Mutating a minibinder against a STAS domain-containing protein

The site on this STAS domain-containing protein posed a mixed chemical problem. A binder had to cover a largely hydrophobic helix face while also accommodating the exposed backbone of a neighboring loop and several acidic side chains.

Target sequence: MTINLPDSPSAPTVDPHWTMSHGDSAFYEIKFTQGTTLNRFLLDEIGSQYCRQNENDRIRVIVHLSGLVDVCPDVAAHLSKAPESTRLALFGNSHVDQVLSGFLMADLSTTKIAKYVTRFDDAIAFLKE

Starting minibinder, 67 residues: MKKSDIRKILEKLVKLMDETEDKKEFRKELEDILDSSEDRDPEYKRMARRAIDLLIDLYDEYKKKKK

Structure prediction before any mutation:
Amino acid sequence: MTINLPDSPSAPTVDPHWTMSHGDSAFYEIKFTQGTTLNRFLLDEIGSQYCRQNENDRIRVIVHLSGLVDVCPDVAAHLSKAPESTRLALFGNSHVDQVLSGFLMADLSTTKIAKYVTRFDDAIAFLKE
Amino acid sequence: MKKSDIRKILEKLVKLMDETEDKKEFRKELEDILDSSEDRDPEYKRMARRAIDLLIDLYDEYKKKKK
């Protein structure tokens, strides 16, 4: 009985490790609390919340890397199971962020579901493909 | 913070680019660091190798801009 519930895709989601919000763009943005280690359980939490807030099954998000201090080895394998329509714009501004993005994309082609970007316009372009 | 603060480790490795003269020396330093670390997890070893490859790919670009 959720047919009458107002859905607010722009409403922020609050969790001690991450937030998901709708900025000025058409796409959700994920930001991590400073000092966060990314693992498959956190990915499942984010994915579940995304699905609850979106009727569309297509995942198109901007992921800000700056809060992450580590990426567990199981993350890349978990991401490789994502639907082919998935697009993750991995947003960063340093050589360290670029290397971290490489950990996330280790088990798949970098052009399939994820791309490292340093400019917001490039993130938007990738998500619109 | 315990067993992995990969961001801090990577920050130190990027700074090592400033301290080396060329890519060959930088790779040797990275390989020595990896060989001296206590191996724990094959997955972490695979990630460390990937990090080395990514840093080597960045080396020329990093040195060009720093000059």
């Amino acid at each position: 009985m959720t047919i009458n519930l107002p859905d607010s895709p722009s409403a922020p989601t609050v969790d001690p490790h991450w937030t998901m919000s709708h900025g000025d763009s058409a796409f959700y943005e994920i930001k991590f609390t400073q000092g966060t280690t990314l693992n498959r359980f956190l990915l499942d939490e984010i994915g579940s919340q995304y699905c609850r807030q979106n009727e569309n099954d297509r995942i198109r998000v901007i992921v800000h890397l700056s809060g992450l201090v580590d990426v567990c080895p199981d993350v890349a394998a978990h991401l490789s199971k994502a639907p082919e329509s998935t697009r993750l714009a991995l947003f960063g501004n340093s050589h360290v962020d670029q290397v971290l993005s490489g950990f996330l994309m280790a088990d798949l082609s970098t052009t399939k579901i994820a791309k490292y970007v340093t400019r917001f316009d490039d993130a938007i372009a990738f998500l619109k493909e | 913070m315990k067993k992995s603060d990969i961001r801090k480790i990577l920050e130190k490795l990027v700074k090592l680019m400033d301290e080396t003269e060329d890519k060959k020396e930088f790779r040797k330093e990275l390989e020595d660091i990896l060989d001296s670390s206590e191996d724990r997890d094959p997955e972490y070893k695979r990630m460390a190798r990937r990090a080395i490859d990514l840093l080597i790919d960045l080396y020329d670009e990093y040195k060009k801009k720093k000059k």

The target loop ran from L65 to P73, and its helical surface from H95 to A106. The binder met them with its N-terminal loop and helices 1 and 3. All structures and outcomes here were predicted by computation, and none was checked by experiment. Each step was compared with the parent sequence, meaning the best design up to that point, and all mutations were in the binder.

Step 1. I6A+A51D changed I6, which shared a backbone hydrogen bond with target V69 and touched target D70, and A51, which lay against target F103. Binding was evaluated for the pair, which was predicted to hurt it severely, and the parent sequence stayed. The variant could not be placed reliably on the target. A charge beside a phenyl ring or the loss of bulk at position 6 could have been responsible.

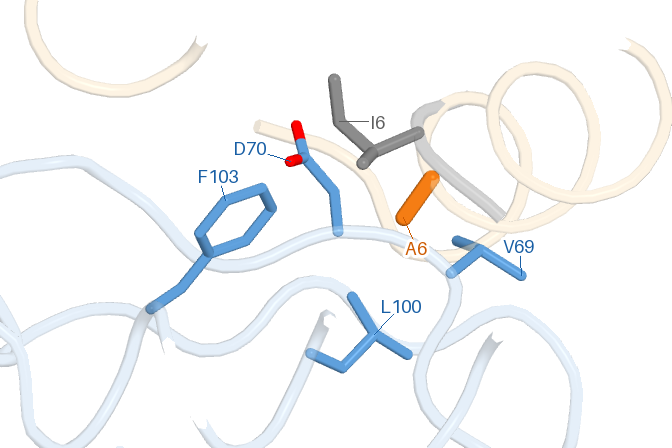
I6A laid onto the earlier design's pose, with the old side chain in gray, the new one in orange, and target V69, D70, L100 and F103 in blue. In every panel, a dashed line is a polar contact in that particular model; the description keeps to bonds found in a majority of the models.

Step 2. Y62E replaced a helix 3 tyrosine that rested against target H95. Its predicted effect was favorable for binding, and it entered the parent sequence. E62 hydrogen-bonded to H95, and binder V14 and M17 also came into contact with that histidine. A carboxylate can accept a hydrogen bond from an imidazole, which probably suited this spot better than ring contact alone.

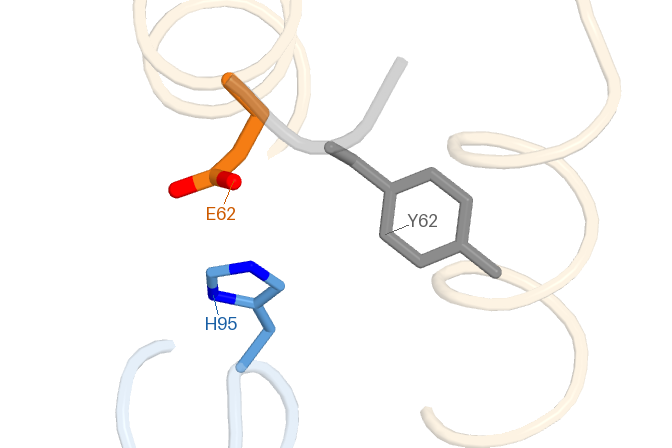
Y62E beside target H95.

Step 3. R7H+L54Q altered both interface helices. R7 had hydrogen-bonded to the backbone of target L65, L68 and V69, touched target S66 and V96, and formed a salt bridge with target D97, while L54 had met target V99 and G102. The pair seemed to diminish predicted affinity greatly and was dropped. No dependable bound arrangement emerged. Histidine lacks arginine's reach and is mostly uncharged, making R7H the likelier cause, although it was not tried alone.

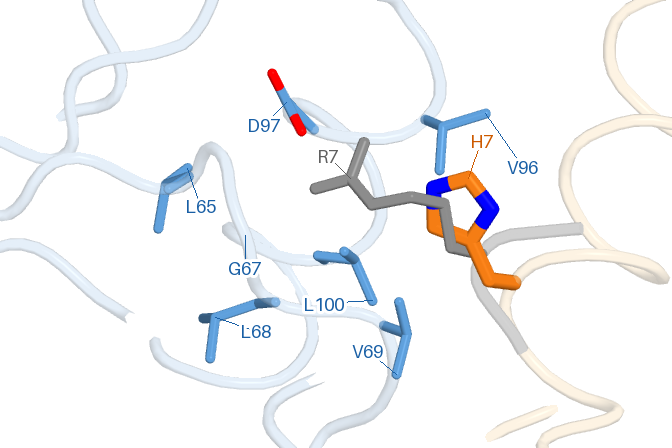
R7H among target L65, L68, V69, V96 and D97.

Step 4. I6V trimmed a carbon from the isoleucine next to target V69 and D70. In the model it neither helped nor hurt binding, so I6 stayed. V6 kept both the backbone hydrogen bond and the D70 contact, perhaps because valine shares isoleucine's branching at the beta carbon.

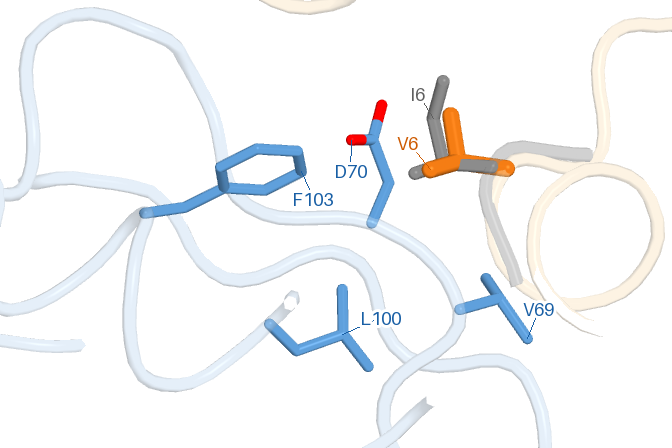
I6V with target V69, D70, L100 and F103.

Step 5. L54N put a small amide in place of the leucine on target V99 and G102. The computed effect was neutral for binding, and the mutation was not kept. N54 touched only V99, while binder R50 gained a hydrogen bond to the backbone of target A106. That bond may have offset the reduced packing.

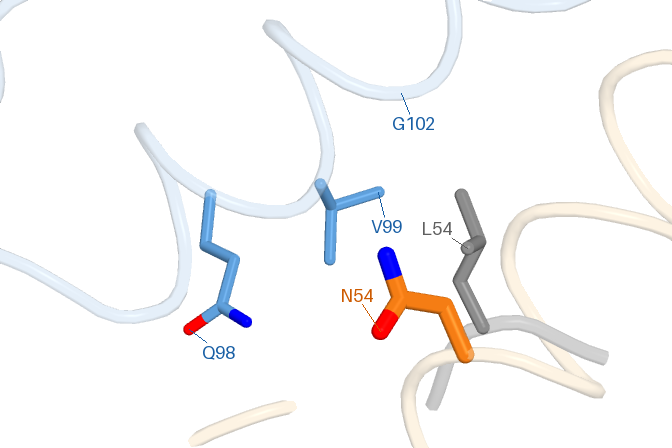
L54N facing target Q98, V99 and G102.

Step 6. Y44F+L58P changed a tyrosine on target P73 and a leucine on target H95 and Q98. Together they appeared to cut predicted affinity sharply and were discarded. The model gave no trustworthy complex. Proline lacks the backbone NH that a helix needs, so distortion of helix 3 was plausible, but the two mutations were not separated.

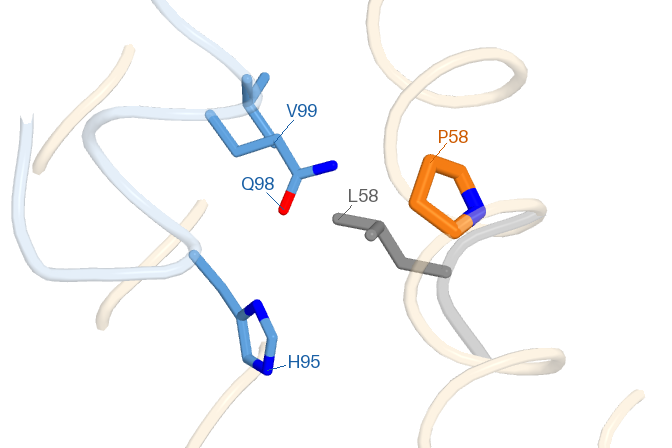
L58P laid onto the earlier design's pose, near target H95, Q98 and V99.

Step 7. L10R replaced the helix 1 leucine nestled against target V96, V99 and L100. When binding was computed, the mutation hurt it badly, and L10 was retained. No reliable placement of the binder was found. The nonpolar cluster probably offered nothing to repay the cost of stripping water from a charged side chain.

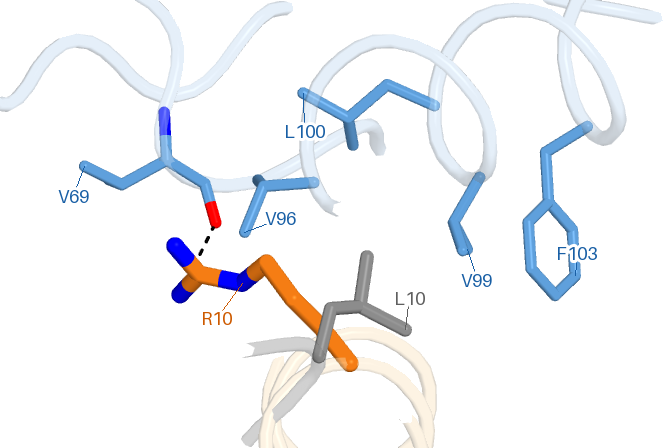
L10R with target V69, V96, V99, L100 and F103.

Step 8. S4Y enlarged a loop residue that only grazed target D70. The predicted effect on binding was neutral, leaving the parent sequence unchanged. Y4 made equally little contact, which suggested that this position lay too far out for side-chain size to matter.

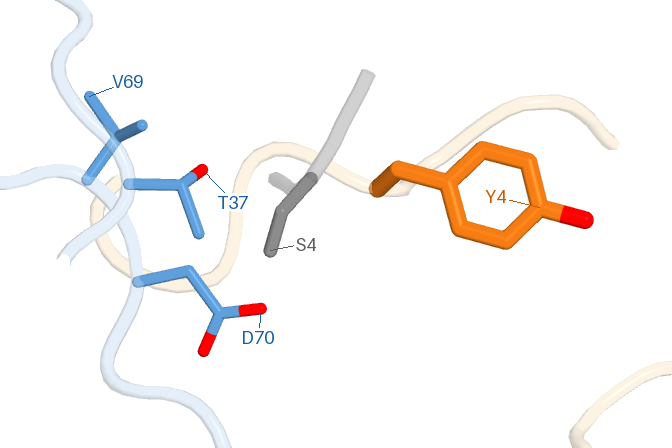
S4Y near target T37, V69 and D70.

Step 9. D5T+E43K removed two acids, D5 at the fringe of target V69 and E43 against target P73. The pair seemed to enhance modelled affinity, and both mutations were carried forward. T5 settled against target V69 and D70, K43 kept the P73 contact, and the backbone of binder I6 gained a hydrogen bond to D70. Closer loop packing and less repulsion from target D70 and D74 were both plausible reasons, and neither mutation could be credited alone.

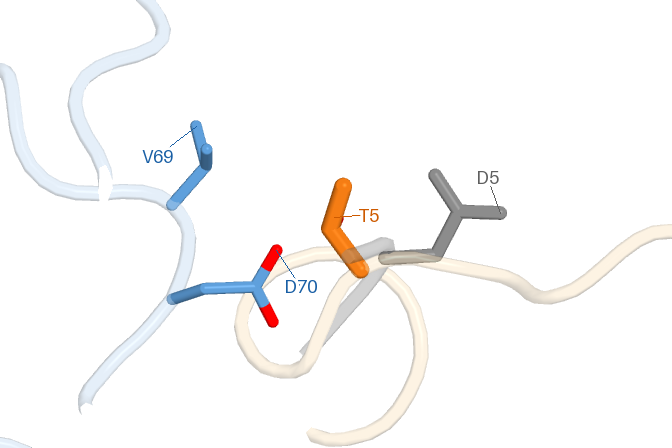
D5T beside target V69 and D70.

Step 10. M47H exchanged the methionine lying across target V71, P73 and F103. Evaluation predicted that it hurt binding, so M47 stayed. H47 still touched P73 and F103 and hydrogen-bonded to the V71 backbone, while binder R46 gained a salt bridge with target D107. These polar gains apparently did not make up for losing a flexible, nonpolar side chain on a hydrophobic patch.

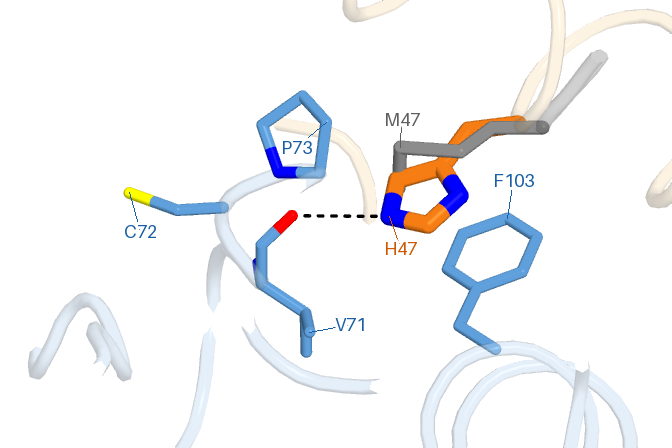
M47H with target V71, C72, P73 and F103.

Step 11. E62L replaced the glutamate that hydrogen-bonded to target H95. The modelled effect was unfavorable for binding, and E62 was kept. L62 leaned on H95 without a hydrogen bond, and binder M17 lost its contact there. With both leucine and tyrosine behind glutamate, the histidine seemed to prefer an acidic partner at this position.

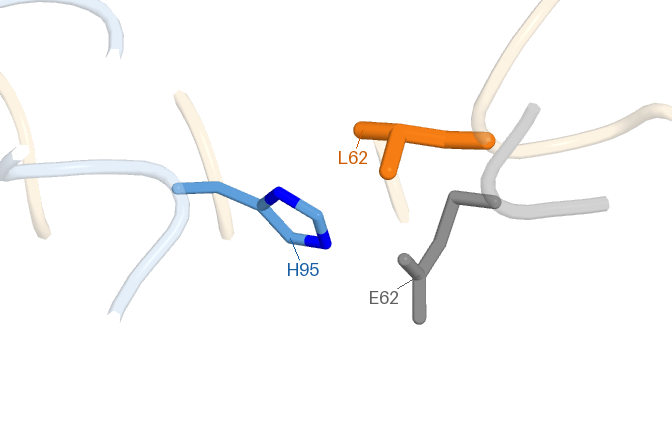
E62L beside target H95.

Step 12. E11F+K43W put aromatic rings in place of E11, which scarcely reached target V96, and K43, which lay on target P73. They seemed to leave predicted affinity intact and were not adopted. F11 remained marginal and W43 stayed on P73. Binder M47 traded target P73 for A106, binder L54 reached target Q98, and binder R46 paired with target D107. The added bulk appeared to rearrange contacts without a net gain.

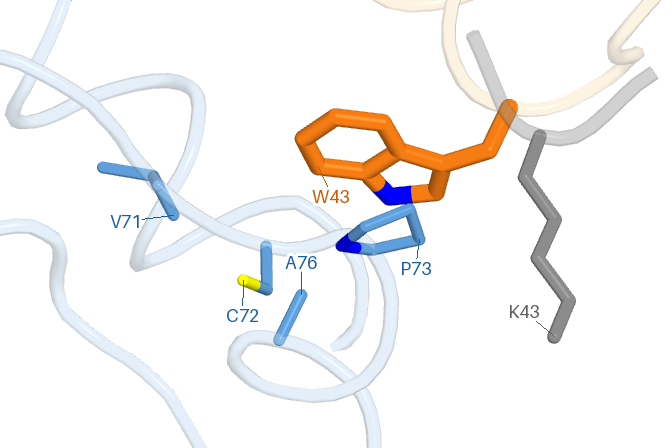
K43W near target V71, C72, P73 and A76.

Step 13. I6L changed the isoleucine whose backbone now hydrogen-bonded to target V69 and D70, and which pressed against target D70 and F103. It was predicted to hurt binding and was set aside. L6 kept the V69 bond and added contact with target L100, but lost the bond to D70. Moving the branch away from the beta carbon may have shifted the backbone, consistent with the earlier tolerance of valine.

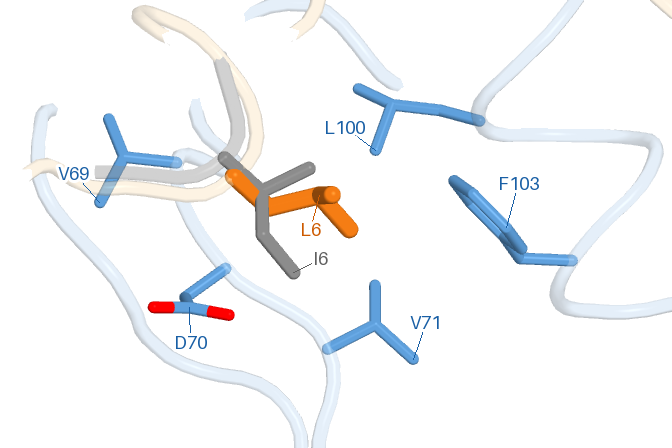
I6L with target V69, D70, V71, L100 and F103.

Step 14. L54M lengthened a residue that, in this parent sequence, touched only target V99. The computed effect was favorable for binding, and M54 was carried forward. It spanned target Q98, V99 and G102, and binder R50 gained packing against G102. An unbranched chain probably lay more easily over the shallow surface left by the glycine. Since asparagine had matched leucine, reach seemed to matter more than hydrophobicity alone.

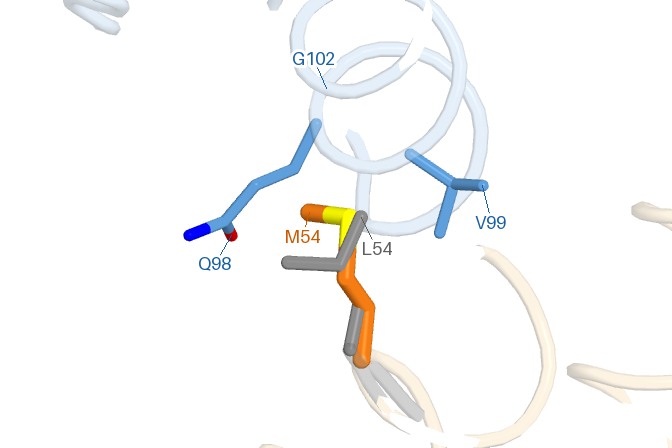
L54M facing target Q98, V99 and G102.

Step 15. I6L was applied to the parent sequence containing M54, where I6 still engaged target V69, D70 and F103. It again seemed to diminish predicted affinity and was not kept. L6 gained target L100 and lost the D70 hydrogen bond as before. Binder T5 also parted from D70, and binder M47 from target V71, suggesting a looser fit along the target loop.

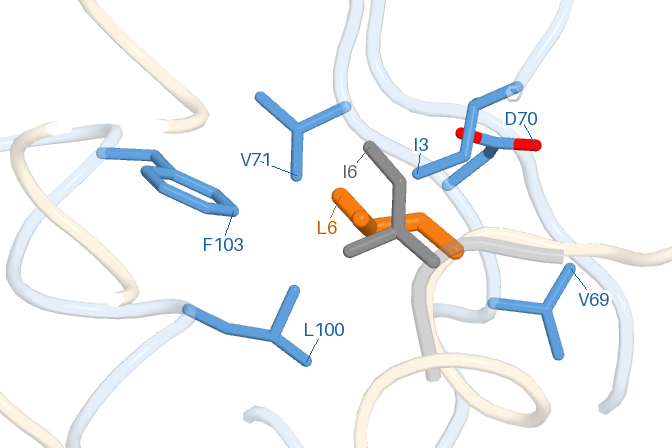
I6L with target I3, V69, D70, V71, L100 and F103.

Step 16. I6L+L58I combined the same mutation beside target V69, D70 and F103 with a change to the leucine on target H95 and Q98. Binding was modelled for the pair, which weakened it, and the parent sequence stood. I58 kept both neighbors, while L6 again touched target L100 and lacked the D70 bond. Binder E11 gained contact with target V96, but binder T5 and R50 lost packing on target D70 and G102, respectively. The resemblance to step 15 suggested that L58I changed little.

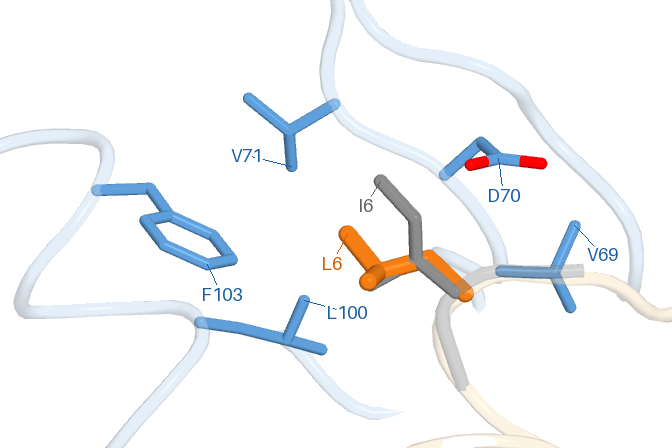
I6L among target V69, D70, V71, L100 and F103.

Step 17. Y44L replaced the aromatic ring resting on target P73. Its expected effect was neutral for binding, and Y44 stayed. L44 still covered the proline, so an aliphatic side chain seemed sufficient. Binder V14 and M17 lost contact with target H95, and the contacts did not explain why this carried no clear cost.

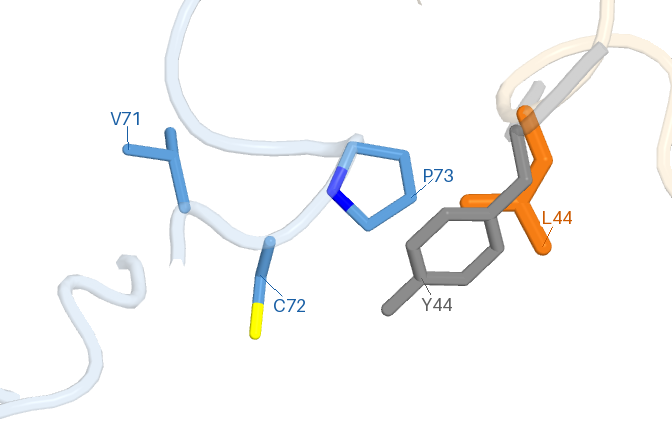
Y44L near target V71, C72 and P73.

Step 18. I6L+K43Q changed I6, on target V69, D70 and F103, and K43, which touched target P73 and by now formed a salt bridge with target D74. The pair appeared to lower predicted affinity steeply and was rejected. Q43 kept P73 but lost the salt bridge, L6 behaved as before, and binder T5 and R50 lost the same packing as in step 16. The drop exceeded that of I6L alone, suggesting that the lysine's charge mattered in this background. Tryptophan had been tolerated in step 12, but that parent sequence showed no such bridge to lose.

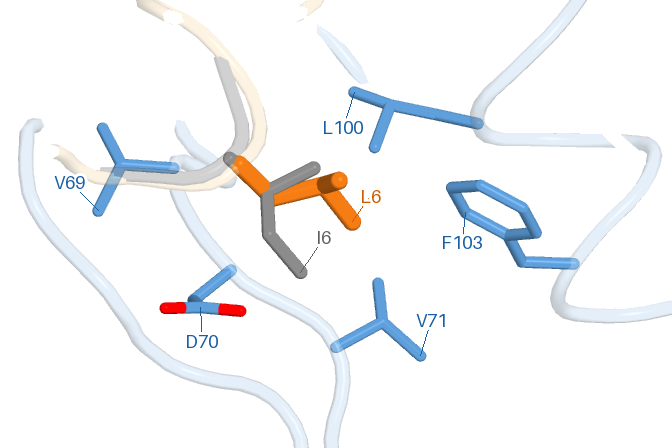
I6L beside target V69, D70, V71, L100 and F103.

The best design came from step 14 and carried D5T+E43K+L54M+Y62E. It was predicted to bind far better than the start, and its interface was modelled with confidence.

Final sequence: MKKSTIRKILEKLVKLMDETEDKKEFRKELEDILDSSEDRDPKYKRMARRAIDMLIDLYDEEKKKKK

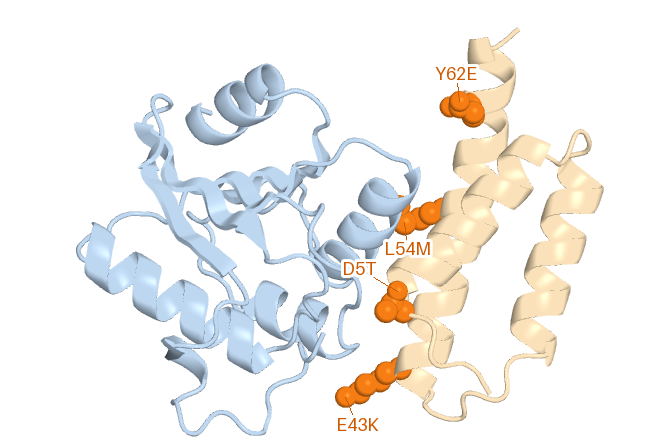
The whole final complex, with the target in pale blue, the binder in pale orange, and side chains that differ from the start as orange spheres.

Along the target loop, the predictions favored a beta-branched residue at binder position 6, with its backbone bonded to target V69 and D70. Beside it, binder R7 tied the loop backbone to target D97. On the hydrophobic surface they favored nonpolar binder side chains: L10 against target V96, V99 and L100, M47 across target P73 and F103, and a long, flexible M54 reaching target Q98 and G102. At the edges they favored polar matching, with binder E62 at target H95 and, as a pair, binder T5 and K43 in place of acids near target D70 and D74. Binder positions 4 and 44 appeared more forgiving.

The predictions argued against arginine at binder position 10, histidine at 47, and leucine at 6 or 62, even where new contacts appeared. I6A, A51D, R7H, L58P and K43Q also looked best avoided, though each was seen only in a double mutant.